Mutations in a nanobody against a Limosilactobacillus LytTR family protein

The target is a LytTR family transcriptional regulator DNA-binding domain-containing protein from Limosilactobacillus.

Target sequence: MNVNFSNILYISTTKFPHKLKIVTSNGQGEFSGDIKTIEQNYPLFFKASQSSLINLQNVETINTKKRLIKFSNNDYLKYSRSRSKELNNLYKSSQ

Starting nanobody, numbered sequentially along the chain: EVQLLESGGGLVQPGGSLRLSCAASGRTSGIFIMAWFRQAPGKERELVSEISYDGITRYADSVKGRFTISRDNSKNTLYLQMNSLKPEDTAVYYCNALDLSDDKLNQYWGQGTLVTVSS

Computed backbone of the complex, before any changes:
Amino acid sequence: MNVNFSNILYISTTKFPHKLKIVTSNGQGEFSGDIKTIEQNYPLFFKASQSSLINLQNVETINTKKRLIKFSNNDYLKYSRSRSKELNNLYKSSQ
Amino acid sequence: EVQLLESGGGLVQPGGSLRLSCAASGRTSGIFIMAWFRQAPGKERELVSEISYDGITRYADSVKGRFTISRDNSKNTLYLQMNSLKPEDTAVYYCNALDLSDDKLNQYWGQGTLVTVSS
Repeated sequence: MNVNFSNILYISTTKFPHKLKIVTSNGQGEFSGDIKTIEQNYPLFFKASQSSLINLQNVETINTKKRLIKFSNNDYLKYSRSRSKELNNLYKSSQ
Repeated sequence: EVQLLESGGGLVQPGGSLRLSCAASGRTSGIFIMAWFRQAPGKERELVSEISYDGITRYADSVKGRFTISRDNSKNTLYLQMNSLKPEDTAVYYCNALDLSDDKLNQYWGQGTLVTVSS
């Protein structure tokens, strides 16, 4: 699969161990991998929680009261409390 | 499988320039991020810069404005242009590729190329 980073909205865990879901503007798929492996080496992705990585370029809005990230496909992800400051700083910088 | 081979390292004086190359071979059609990492003696390996297949880049703060990452997708080759080199840039530089093939995420590493910045 030839994946353009600009199309990626987020990567999240699934109910199956070592199986991740990738959601793009054109659809979604599943693949074998771990959030930690991606987060450790590829800061193009922002870790929003223990279970999710996001592409900040494709965040539509952030609701800080509910800690929800809205993407262009109308999906939502909840981000962890510990990530709030860094996420908001980076999002403001990308505006 | 993907094989990565770095070249272009060497000894250079402070203020000088070097250009690193990394040739990727094998099953390269699934590579979607390539990156340069470096490791100085006694330190942890750190990301220097990364670039996606479609050209989105990111740089470590310590190299912004001095280093430029690029890739030639037709040659499966990653480059790092390093300008205004400082002694702090001395390290082994490693090429890295993130690949998504057969619904499996894989990382590949090169053997590294030494850059020494010394007067």

All structures and binding changes described here are computed predictions, not laboratory measurements.

Round 1. The Y53D/R58N variant's predicted affinity rises far above that of the starting design. In CDR2, Y53 lies against target N2, whereas D53 hydrogen-bonds to target N4 and the backbone of F5, a bond the binder's D54 gives up. R58 contacts target P43 and L44 and bonds to the P43 backbone; N58 keeps only the L44 contact. The small carboxylate plausibly suits the polar groups around N4, but the two mutations cannot be credited separately. This variant becomes the reference, the best design so far, on which the next round builds.

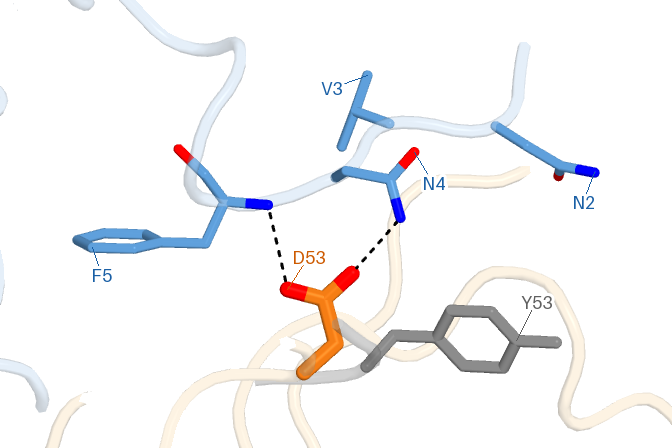
Y53D beside target N2, V3, N4 and F5, with the old side chain gray, the new one orange and target residues blue. These views use one predicted model apiece and draw its polar contacts as dashes; the discussion ignores those that don't recur across predictions.

Round 2. D53Y with L98I is predicted to be strongly unfavorable for binding. In the reference, D53 bonds to target N4 and F5, and L98 in CDR3 rests on target Y42. The variant cannot be placed reliably on the target, so its contacts are unknown. Losing the carboxylate or moving the branch point of residue 98 could be responsible. Neither mutation is kept.

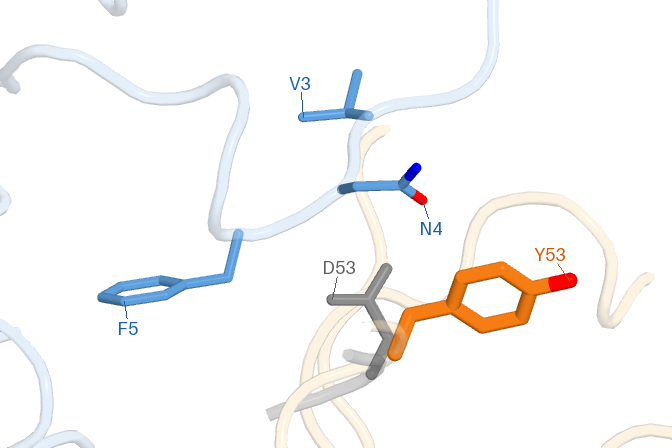
D53Y near target V3, N4 and F5.

Round 3. I33L with L105I leaves the nanobody a much weaker binder in the prediction. I33 in CDR1 sits among target F5, Y42, L44 and F45, while L105 in CDR3 meets target F31 and I38 and makes a backbone hydrogen bond with S32. No dependable binding mode emerges for the variant. Both mutations preserve size and hydrophobicity, which suggests that shape matters at one or both sites. The reference stands.

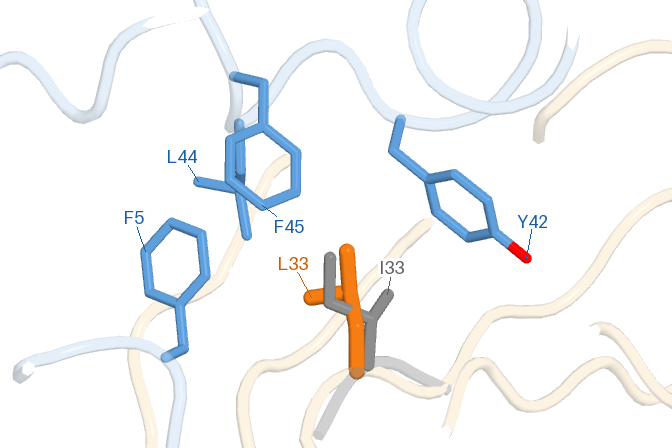
I33L among target F5, Y42, L44 and F45.

Round 4. Taken on its own, L105V appears to disfavor predicted binding strongly. The modelled complex is too uncertain to show what replaces the contacts of L105 with target F31, I38 and S32. Valine is shorter and branches nearer the backbone, so in this background it may be unable to hold the CDR3 arrangement that leucine supports. It is not retained.

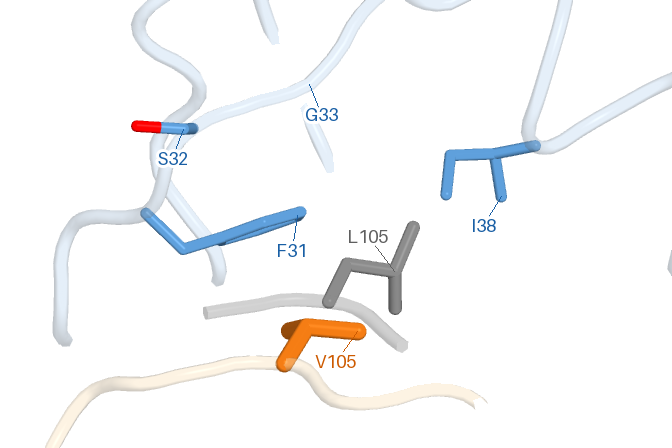
L105V near target F31, S32, G33 and I38.

Round 5. The computed outcome of E50V is a gain in binding to the target. E50 in CDR2 lies against the target's Y42, P43 and L44 loop and bonds to the L44 backbone. V50 loses that bond but touches all three residues. Nearby, the binder's N58 trades its contact with target L44 for a bond to the P43 backbone, and its D54 gains a bond to target Q57. Burying a charge against this largely nonpolar patch probably costs more than the hydrogen bond repays. E50V joins the reference.

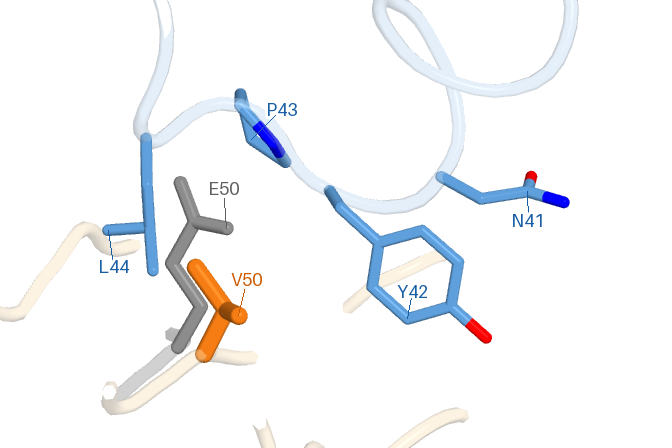
E50V facing target N41, Y42, P43 and L44.

Round 6. With D103E and L105I, predicted affinity for the target worsens. D103 in CDR3 only grazes target E30, F31 and S32, whereas E103 forms a backbone bond with E30. I105 keeps the leucine's contact with target F31 but exchanges I38 for I22, and the binder's D54 loses its bond to target Q57. These mixed changes do not clearly explain the decline. Both mutations are dropped.

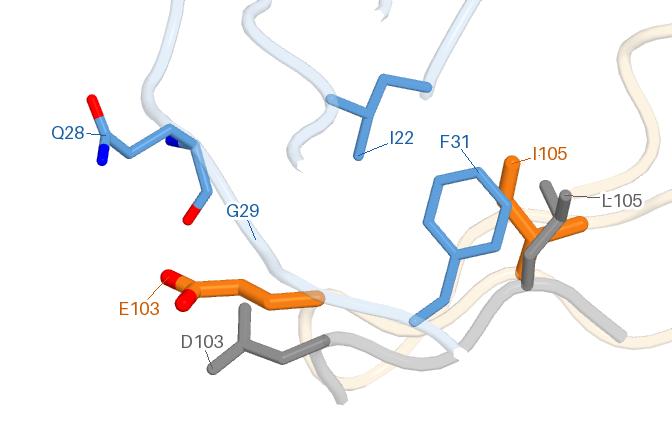
D103E and L105I near target I22, Q28, G29 and F31, with the old binder laid onto the new pose.

Round 7. The G30D variant's predicted affinity stays about level with the reference. G30 in CDR1 only brushes target V3, and D30 is similarly peripheral to N2 and V3, while the binder's L100 loses its V3 contact. A position at the rim probably has room for a carboxylate without offering it a partner. The reference keeps its glycine.

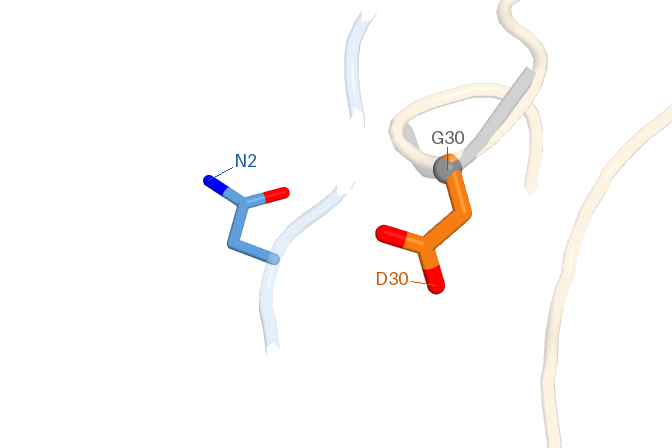
G30D near target N2.

Round 8. S52Q with N58Y is expected to be highly unfavorable for binding. In the reference CDR2, S52 sits against target F5 and N58 bonds to the backbone of target P43. The variant has no trustworthy placement. Both replacements are larger and may crowd this face, although the pair does not reveal which matters. Neither goes forward.

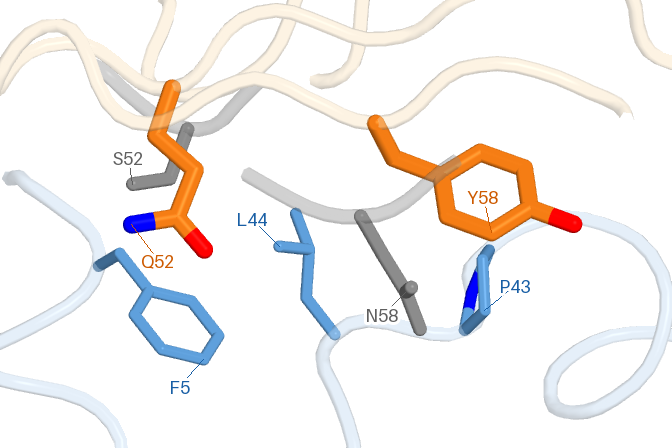
S52Q and N58Y near target F5, P43 and L44.

Round 9. I51M with D53E leaves the nanobody a weaker predicted binder. Position 51 in CDR2 is marginal to target L44 with either side chain. D53 contacts target N4 and bonds to the F5 backbone, whereas E53 only skims both. Since the charge is unchanged, the extra methylene may spoil the hydrogen-bond geometry, though an effect of M51 is not excluded. The reference is unchanged.

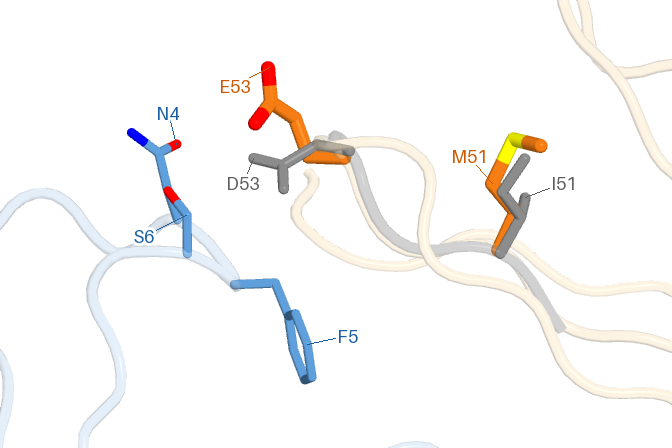
D53E and I51M, with target N4, F5 and S6.

Round 10. Taken together, D54Y and L100R appear to disfavor modelled binding heavily. D54 in CDR2 bonds to target Q57, and L100 in CDR3 occupies a hydrophobic surface formed by target V3, I22 and F31. The variant's position on the target is unresolved. A long, charged arginine is a plausible mismatch for that surface, but the bulky tyrosine may also contribute. Both are discarded.

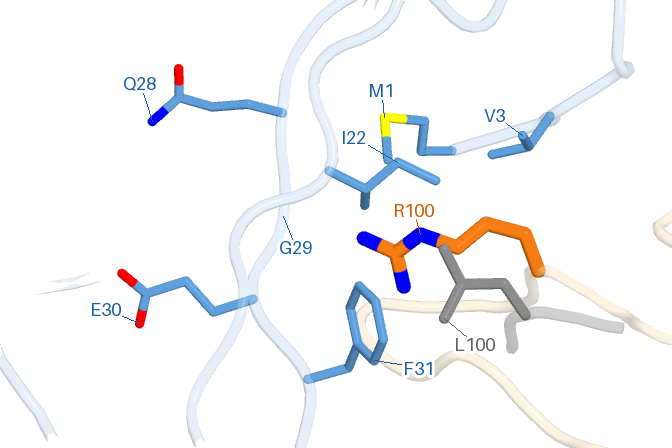
L100R near target M1, V3, I22 and F31.

Round 11. The predicted outcome of F32Y with D53Q is a large loss of binding. F32 in CDR1 nestles against target V3, N4 and I8, and D53 accepts a bond from the backbone of target F5. No reliable new contacts can be assigned. The added hydroxyl may fit poorly beside V3 and I8, and glutamine, like glutamate, may be too long at position 53. Neither mutation is adopted.

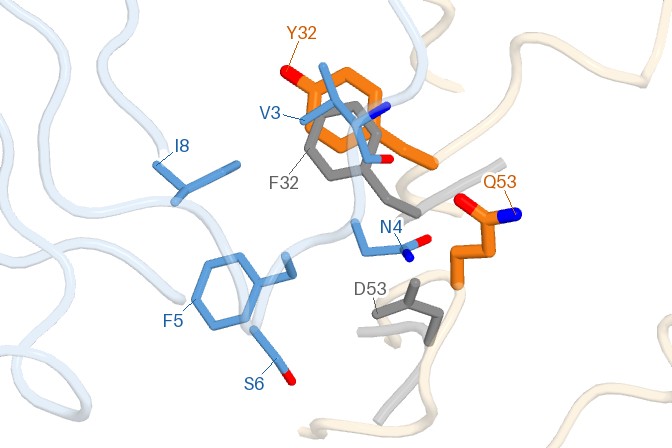
F32Y and D53Q near target V3, N4, F5, S6 and I8.

Round 12. With L100A and L105V, predicted affinity for the target improves. L100 spans target V3, I22 and F31, whereas A100 touches only V3. V105 exchanges the leucine's contact with target I38 for I22, keeps F31 and forms a backbone bond with E30. The binder's L98 also reaches target F31, and its I33 gains target F45. Alanine may free space for V105 to settle against the target's strands, which could explain the contrast with round 4. However, E50V has also arrived since then, and L100A is not tested alone. Both mutations enter the reference.

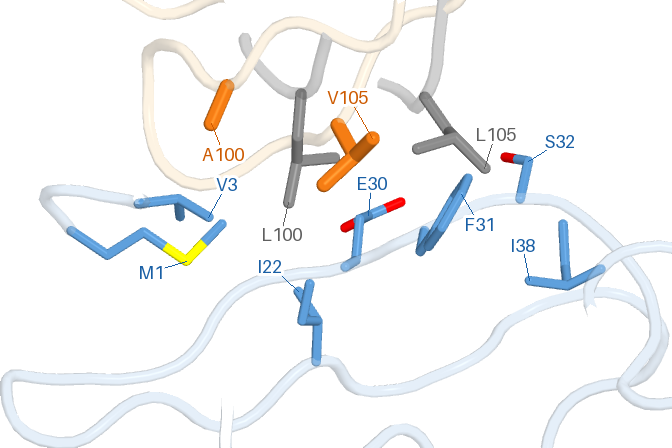
L105V and L100A near target V3, I22, E30, F31 and I38.

Round 13. The V50E/N58R variant's predicted affinity sinks far below the reference. V50 lies on target P43 and L44, and N58 touches P43 and bonds to its backbone. Restoring both starting residues gives no credible model of the complex. The result agrees with round 5, where valine is favored over glutamate beside this loop, but the share due to arginine is unknown. V50 and N58 stay.

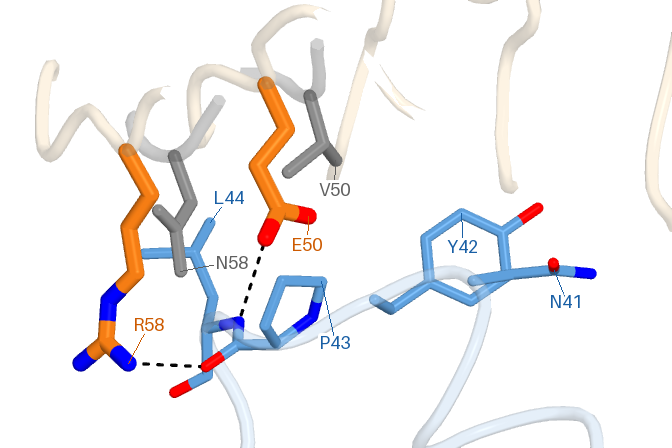
V50E and N58R facing target N41, Y42, P43 and L44.

Round 14. F32M with T57F is computed to be very unfavorable for binding. M32 retains the phenylalanine's contacts with target V3, N4 and I8 and adds F5, while position 57 in CDR2 remains at the fringe of target L44. Elsewhere, the binder's D54 and I56 lose target F5, and its L47 loses target N41. A loosened CDR2 may contribute, but the contacts at the mutated sites do not explain so large a drop. The pair is set aside.

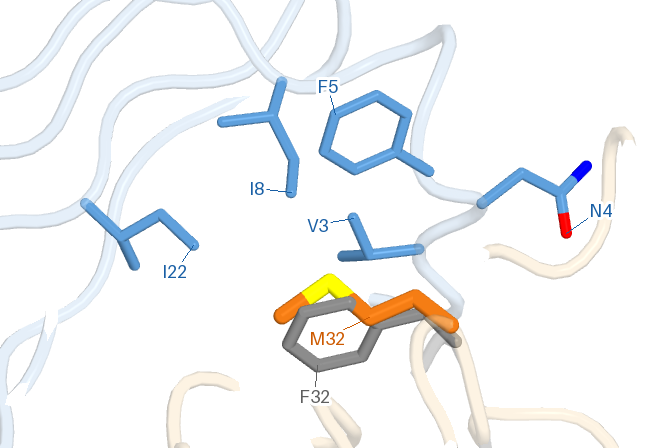
F32M among target V3, N4, F5, I8 and I22.

Round 15. N58S with V105Y leaves the nanobody a far weaker binder by prediction. S58 lacks the asparagine's bond to the backbone of target P43. Y105 makes no persistent target contact, giving up the valine's hold on I22, F31 and E30, and the binder's D103 loses its bonds to target M1 and E30. Serine may be too short and tyrosine too bulky, but their effects cannot be separated. The reference remains as before.

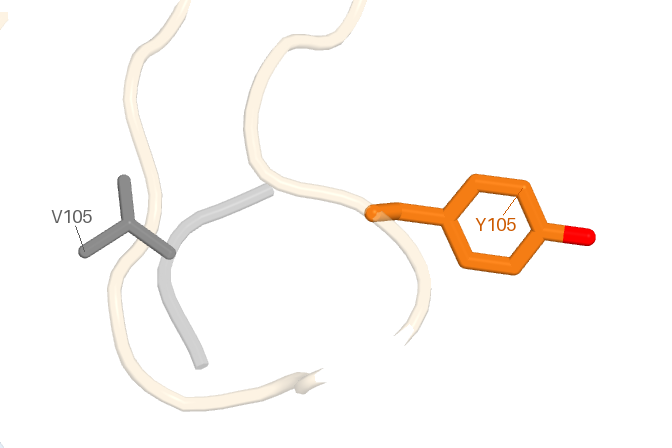
V105Y, with the old binder laid onto the new pose and no target residue close enough to draw.

Round 16. Taken on its own, L98Q appears to disfavor predicted binding sharply. L98 bridges the aromatic rings of target F31 and Y42, and with glutamine the complex cannot be modelled with assurance. An amide of similar size probably makes a poor substitute for a hydrocarbon between these rings. L98 is kept.

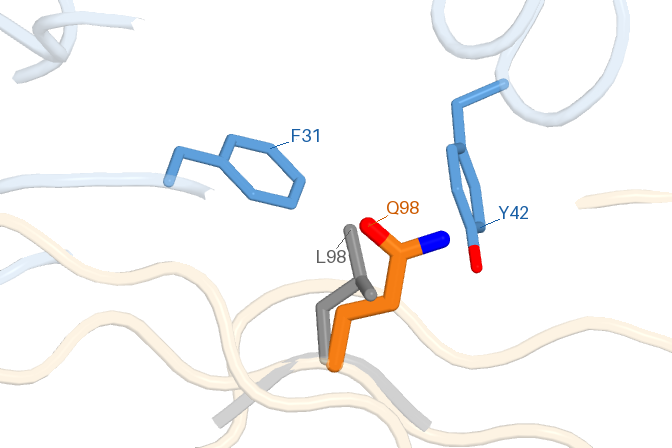
L98Q near target F31 and Y42, with the variant laid onto the earlier design's pose.

The best design overall is that of round 12, carrying E50V, Y53D, R58N, L100A and L105V. It is predicted to bind far better than the starting nanobody, and its interface is modelled with confidence.

Final sequence: EVQLLESGGGLVQPGGSLRLSCAASGRTSGIFIMAWFRQAPGKERELVSVISDDGITNYADSVKGRFTISRDNSKNTLYLQMNSLKPEDTAVYYCNALDASDDKVNQYWGQGTLVTVSS

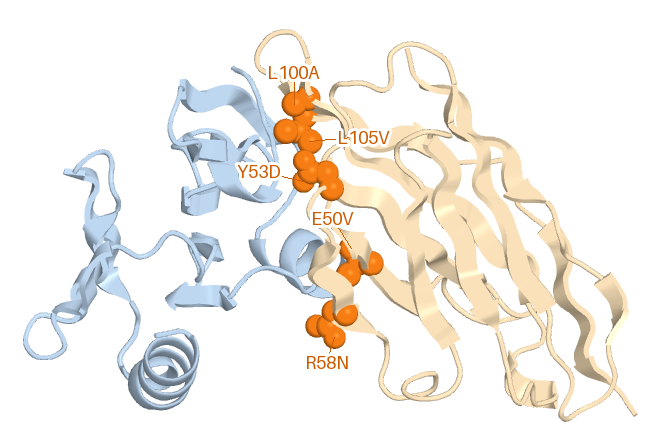
The final complex, with the target pale blue, the binder pale orange and side chains that differ from the start as orange spheres.

Against this target, the predictions favor a compact, largely hydrophobic binding face with well-placed hydrogen bonds. The target's Y42 to F45 loop is met by the binder's I33, L47 and V50, with N58 bonding to the P43 backbone and N96 and Q107 to Y42. The target's N-terminal segment takes binder F32 against V3 and I8, S52 and I56 against F5, and the short carboxylate of D53 at the F5 backbone. In CDR3, the predictions favor nonpolar L98 between target F31 and Y42, and small A100 paired with V105 over target V3, I22 and F31, supported by backbone bonds from binder positions 103 and 105 to target E30.

Single mutations argue against glutamate at binder position 50, glutamine at 98, and valine at 105 in a design that still has E50 and L100. Less certainly, since the evidence comes from pairs, the predictions discourage longer side chains at 52 and 53, bulky ones at 54, 58, 100 and 105, and even conservative replacement of F32 or I33.